Side-chain changes at the interface of a minibinder and a CHRD domain-containing protein

The starting design is a helical minibinder of 93 residues whose second and third helices sit against a surface made largely of loops on its target, a CHRD domain-containing protein from Myxococcaceae. All structures and effects on binding described here are computed predictions, not measurements.

Target sequence: MRREMLTRLAVPGLVACVLWLTGCGNNTEADTTLAGGNEVPPVTTSATGAANAELEGDELVVNGSFSNLSSDLFPVGGSAAHVHNAPGGENGPILFNLEVSSTDNRNGTFIGRKTLTEDEKVLFEDGNLYVNIHTANFNSGELRGQFKP

Starting binder sequence: SMSMEEKVSAMMKEFKKAIDETVAMHEANLDAEKIKRNMNDDFYADMKDASMIEFEEKFDVSEEEKAAFKKAQEEYLEKVKARVKELIAKAEQ

This is the structural model for those sequences.
Amino acid sequence: MRREMLTRLAVPGLVACVLWLTGCGNNTEADTTLAGGNEVPPVTTSATGAANAELEGDELVVNGSFSNLSSDLFPVGGSAAHVHNAPGGENGPILFNLEVSSTDNRNGTFIGRKTLTEDEKVLFEDGNLYVNIHTANFNSGELRGQFKP
Amino acid sequence: SMSMEEKVSAMMKEFKKAIDETVAMHEANLDAEKIKRNMNDDFYADMKDASMIEFEEKFDVSEEEKAAFKKAQEEYLEKVKARVKELIAKAEQ
Repeated sequence: MRREMLTRLAVPGLVACVLWLTGCGNNTEADTTLAGGNEVPPVTTSATGAANAELEGDELVVNGSFSNLSSDLFPVGGSAAHVHNAPGGENGPILFNLEVSSTDNRNGTFIGRKTLTEDEKVLFEDGNLYVNIHTANFNSGELRGQFKP
Repeated sequence: SMSMEEKVSAMMKEFKKAIDETVAMHEANLDAEKIKRNMNDDFYADMKDASMIEFEEKFDVSEEEKAAFKKAQEEYLEKVKARVKELIAKAEQ
């Protein structure tokens, strides 16, 4: 009840500015589910994950988690997780590396930051950035999630 | 301060190690489908991109140094691709 009142602080006219303020300013945010079915070509796996991206000004912060990878994390250039540039359904170049934290190489978290150029902000806003997680069974990726702000 | 050759050599050592280990795993247990899935153009592109980003983060690198590292990667990858074709052919016998 009280949480509904707070989330409805933007009720309709009265708390709308709280909800709009969290979406106003120069902040753009997206959540995505990481799944093998989003890979190109699609990967069959029981692994799952989630990621969040927040662009505040020029700084993009990406974080998330993964569970039940089919095999150990596989570092590509020192990291097993990256943000790539391509539309959904296509593979594209790595834009930046993510720092992975894991104790068992099958479950863990990741975080990364990049100061974006103006062109890169447009890529994010247009839904052209995605997270990809590499594993020993799937060196080109086991889990993928497209950010759609 | 490190010379261009020293910077490129350090990065190439790590790049080769990661790929040589993957090739060795496939040599020890031949599976044509697994090799094709894991040793392909997307993987090579990802390895080059990620390693170049790490190079730029680890060192203060010039355009000449980036070009030298890219050239070294591509020369090594030509040998890797040839070896991978041999492994696929062997696995399919």

From binder helix 2, R37 hydrogen bonds to the backbone of target N137 and lies against F138, while binder N38 bonds to the target backbone at N137 and N139. From helix 3, D42 hydrogen bonds to target N91, and F43, M47 and A50 together cover target F74, V76, G77 and N139. Binder D46, D49 and I53 gather around target I94. Each design below is made from, and compared with, the parent sequence, meaning the best one found up to that point.

The first design combines I53L in helix 3 with F69L in helix 4, and predicted affinity increases. L53 rests on target I94 as the isoleucine did, position 69 makes no lasting target contact before or after, and binder D46 loosens its contact with target I94. Leucine branches farther from the backbone and generally suits a helix better, but the contacts do not explain the gain, and neither change can be credited alone. Both enter the parent sequence.

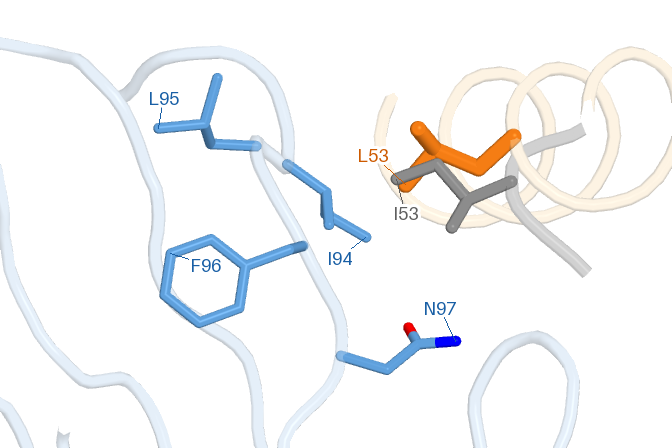
I53L beside target I94, L95, F96 and N97, with the old side chain in gray, the new one in orange and target residues in blue. Dashes in these pictures mark polar contacts in a single prediction; a bond that most other predictions lack is treated as absent in the text.

Making D46L and D49L together in helix 3 is computed to be strongly unfavorable. L46 settles against target V76, I94 and H134, which the aspartate only grazed. L49 still meets target P93 but loses the contact and backbone hydrogen bond with I94. Elsewhere, binder K34 gains a hydrogen bond to target N137, and binder D42 loses its bond to target N91. The added nonpolar contact apparently fails to offset what the pair disturbs.

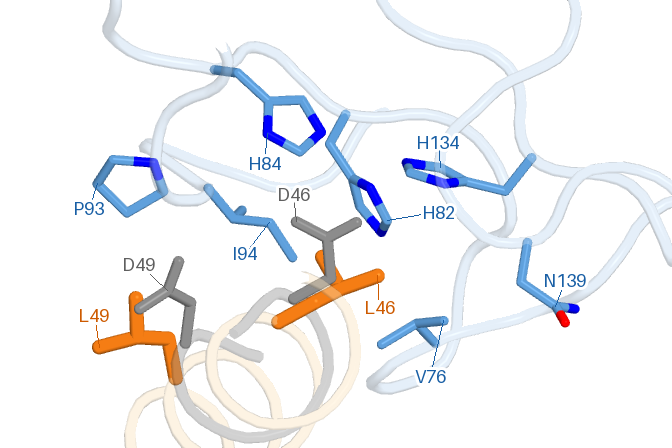
D46L and D49L among target V76, H84, P93, I94 and H134.

With N38L in helix 2 and D46G in helix 3, predicted affinity decreases sharply, and the binder can no longer be placed reliably on the target. Leucine lacks the amide with which N38 can bond to the backbone of target N137 and N139. Glycine removes a side chain that made only light contact, but may also loosen the helix. Either change could be responsible.

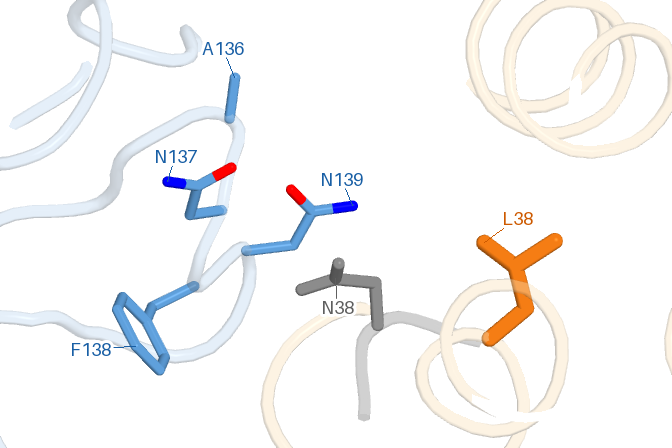
N38L, laid onto the pose of the parent sequence, with target A136, N137, F138 and N139.

Pairing F43Y with L53V, both in helix 3, has a large negative predicted effect. Y43 keeps the contacts with target F74 and N139, but the hydrogen bond from its backbone to target S140 is gone. The shorter V53 only brushes target I94, on which leucine rested. The design does not separate these losses.

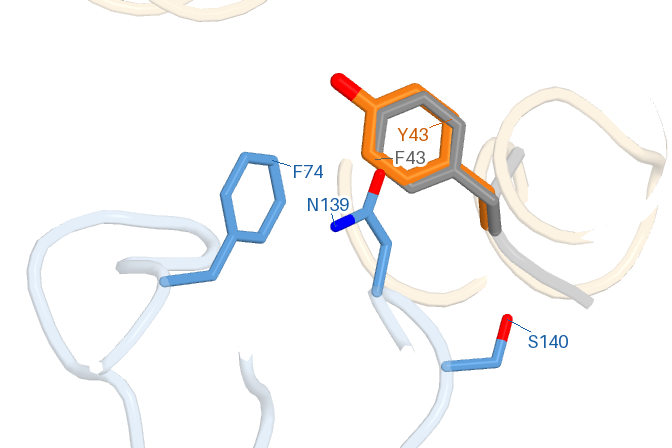
F43Y with target F74, N139 and S140.

The combination of T22I in helix 1 and N38F is computed to be highly unfavorable. No dependable arrangement of the complex emerges, so the new contacts are unknown. In the parent sequence T22 only skims target F74 and N139, whereas N38 is hydrogen bonded to the target backbone. A bulky ring unable to make those bonds seems the likelier cause, though T22I may contribute.

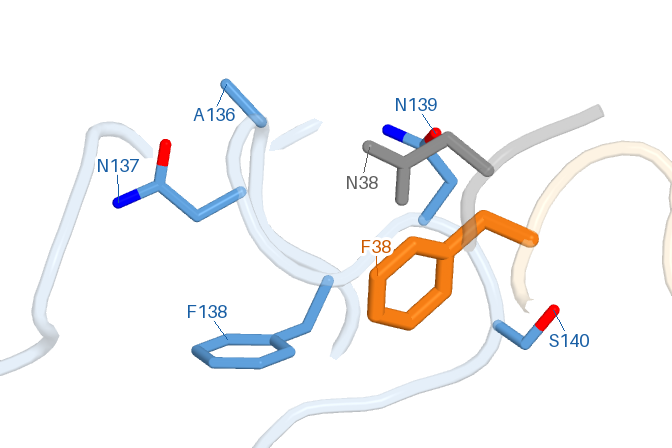
N38F beside the target loop from A136 to S140.

R37M, a single change in helix 2, decreases predicted affinity greatly. Methionine still lies against target F138, but the hydrogen bond to the backbone of target N137 disappears. This suggests that a long nonpolar chain replaces only part of arginine's role, and that the guanidinium group, a good donor to backbone carbonyls, matters here.

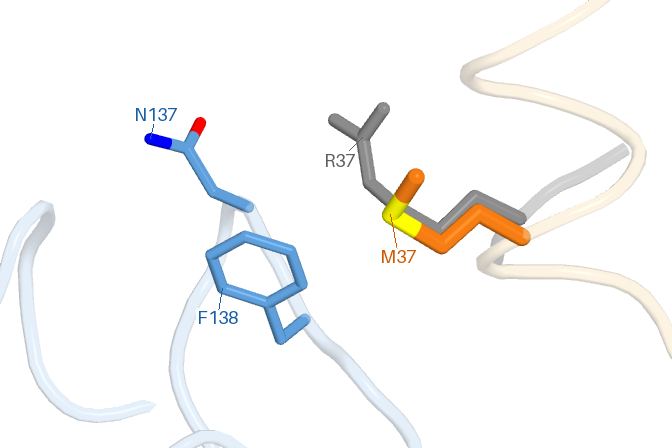
R37M with target N137 and F138.

When L53V is made alone, the predicted effect is strongly negative. Firm contact with target I94 gives way to glancing contact with I94, L95, F96 and N97. Valine is probably too short to fill this space, and it is a poorer helix former than leucine. This change could account for the earlier result with F43Y, leaving the effect of that tyrosine unresolved.

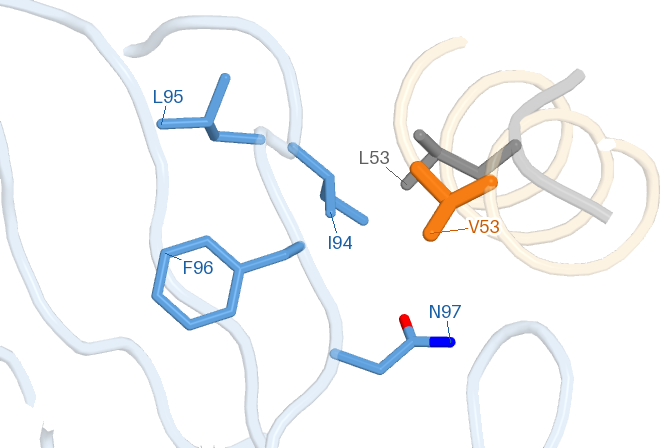
L53V with target I94, L95, F96 and N97.

Predicted affinity decreases steeply for D49E with L53F, and the binder's position becomes uncertain. In the parent sequence these positions, a helical turn apart, both touch target I94, and D49 also meets target P93. Enlarging both side chains may crowd that patch, although neither change is isolated.

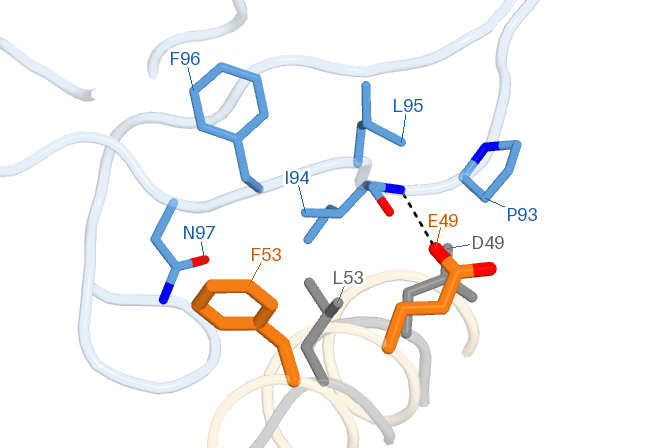
L53F and D49E along the target segment from P93 to N97.

T22V in helix 1 leaves predicted affinity essentially unchanged. Replacing the threonine hydroxyl with a methyl group turns a marginal contact with target F74 into a steady one. A nonpolar group suits that aromatic ring, but the contact brings no clear computed benefit, and the parent sequence keeps T22.

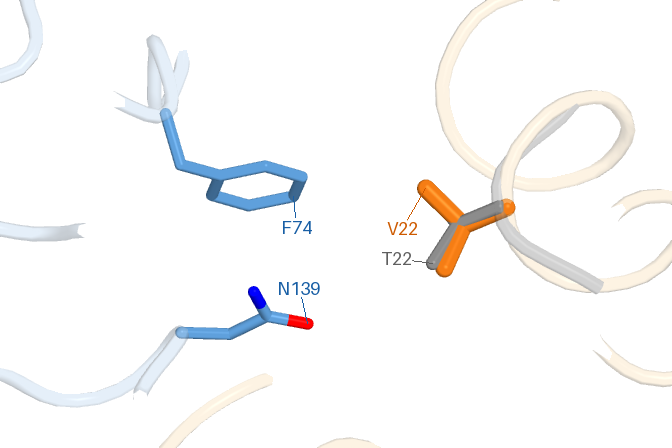
T22V with target F74 and N139.

D49G in helix 3 is computed to be about neutral. Glycine gives up the contacts with target P93 and I94, including the hydrogen bond to the I94 backbone, so these appear dispensable. The earlier designs containing D49L and D49E therefore more likely suffer from their accompanying changes, or from the new side chains at 49, than from the absence of aspartate. D49 is retained.

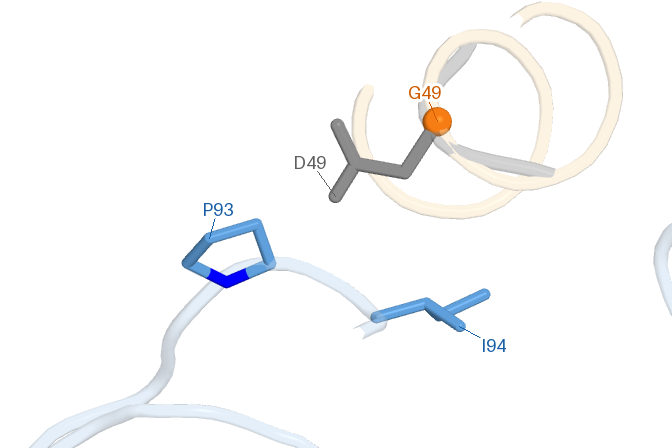
D49G with target P93 and I94.

For N38H alone, the predicted effect is large and negative, and the binder finds no well-defined placement. Histidine can form hydrogen bonds, but its larger ring presumably cannot reproduce the fit of asparagine against the backbone of target N137 and N139. Together with the leucine and phenylalanine designs, this points to a need for the size and geometry of the small amide.

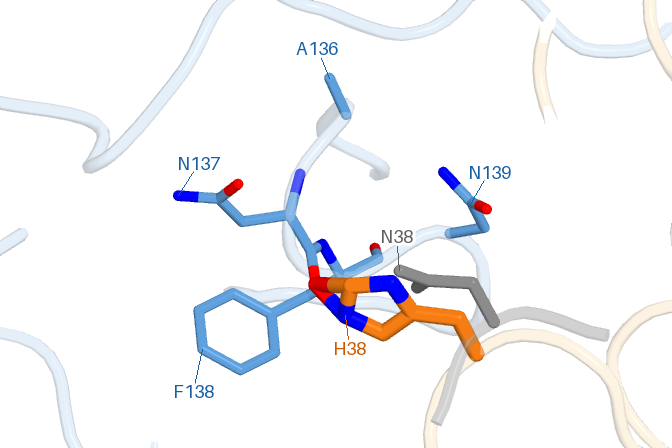
N38H with target A136, N137, F138 and N139.

Introducing K17E in helix 1 and A68R in helix 4 has no appreciable predicted effect. Neither position engages the target before or after, which is consistent with tolerance of altered charge away from the interface. Neither change is carried forward.

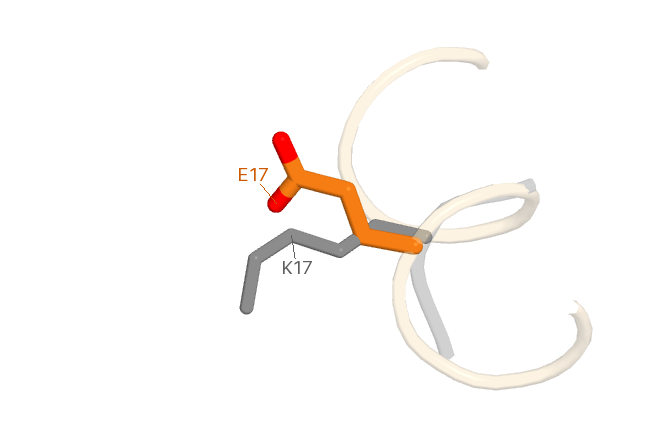
K17E, with no target residue close enough to be drawn.

K34R in helix 2 together with D42P in helix 3 is computed to be unfavorable. Arginine, like the lysine before it, only just reaches target N137. Proline loses the hydrogen bond to target N91 and makes only faint contact with N91 and S140. That loss, or proline's constraint on the backbone, is a plausible cause, but a role for K34R cannot be excluded.

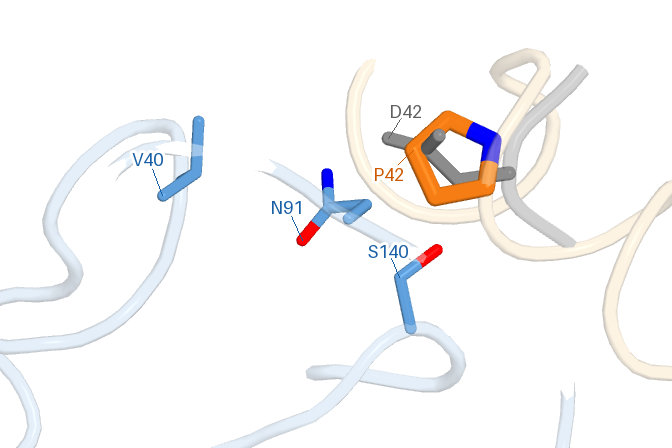
D42P with target V40, N91 and S140.

With R37E, predicted affinity decreases by a wide margin. Glutamate loses the hydrogen bond to target N137 and most of the contact with F138. Binder D46, A50 and L53 gain contacts with target I94, G77 and F96, respectively, but these do not compensate. Like methionine, charged glutamate has no side-chain donor for a backbone carbonyl, which offers one explanation for both results.

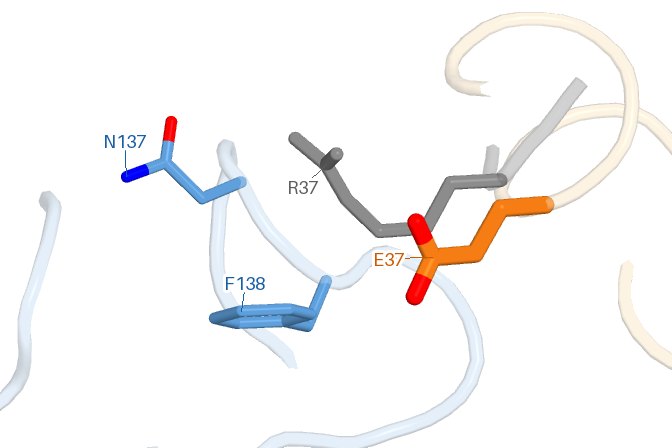
R37E with target N137 and F138.

S51Y in helix 3 has a positive predicted effect. Serine makes no sustained contact with the target, whereas tyrosine reaches across to target G77. Because glycine has no side chain, its backbone is open to a flat aromatic ring, and covering it probably extends the interface. Y51 joins the parent sequence.

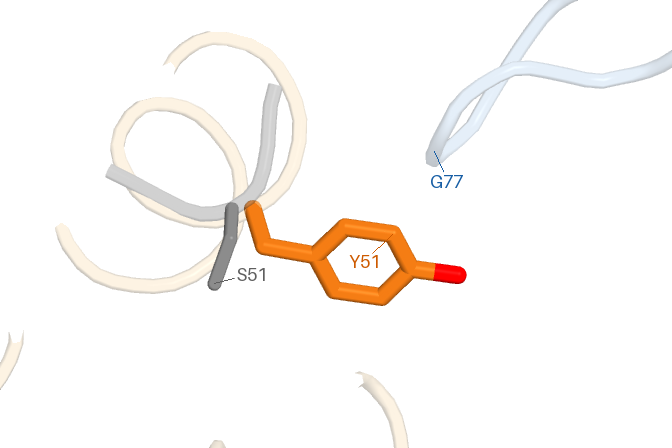
S51Y with target G77.

A10E in helix 1 leaves predicted affinity about the same. Neither alanine nor glutamate has a stable contact with the target. A hydrogen bond appears elsewhere, between binder E54 and the backbone of target G78, without an evident computed gain, and the change is not kept.

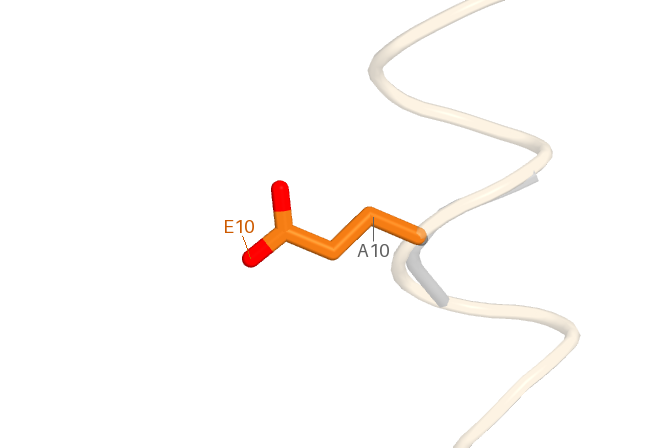
A10E, with no target residue near enough to appear.

The best design overall carries I53L, F69L and S51Y. Its predicted affinity is much higher than that of the starting design, and its interface is modelled with confidence.

Final binder sequence: SMSMEEKVSAMMKEFKKAIDETVAMHEANLDAEKIKRNMNDDFYADMKDAYMLEFEEKFDVSEEEKAALKKAQEEYLEKVKARVKELIAKAEQ

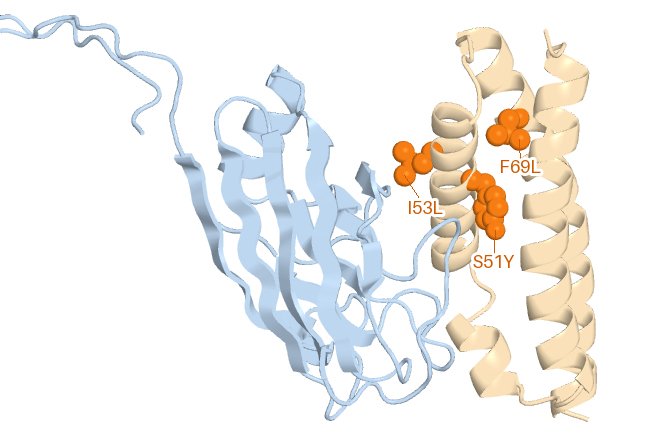
The whole final complex, with the target in pale blue, the binder in pale orange and the side chains changed by I53L, F69L and S51Y as orange spheres.

Against this target, the predictions favor a binder that holds the target loop from N137 to N139 with precise polar side chains: arginine at binder position 37, which both bonds to the backbone and lies on target F138, and asparagine at 38. Along helix 3 they favor leucine at 53 against target I94 and tyrosine at 51 over target G77, and, less certainly, aspartate at 42 for target N91. Binder F43, M47 and A50 supply nonpolar contact with target F74 and V76, although none is tested alone.

The predictions argue against replacing binder R37 or N38 and against shortening L53 to valine. They also disfavor placing leucines at both 46 and 49, or enlarging 49 and 53 together. Removing the side chain at 49, using valine at 22 and altering charge at the tested sites outside the interface make little computed difference, so a contact gained or lost is not by itself a guide to predicted affinity.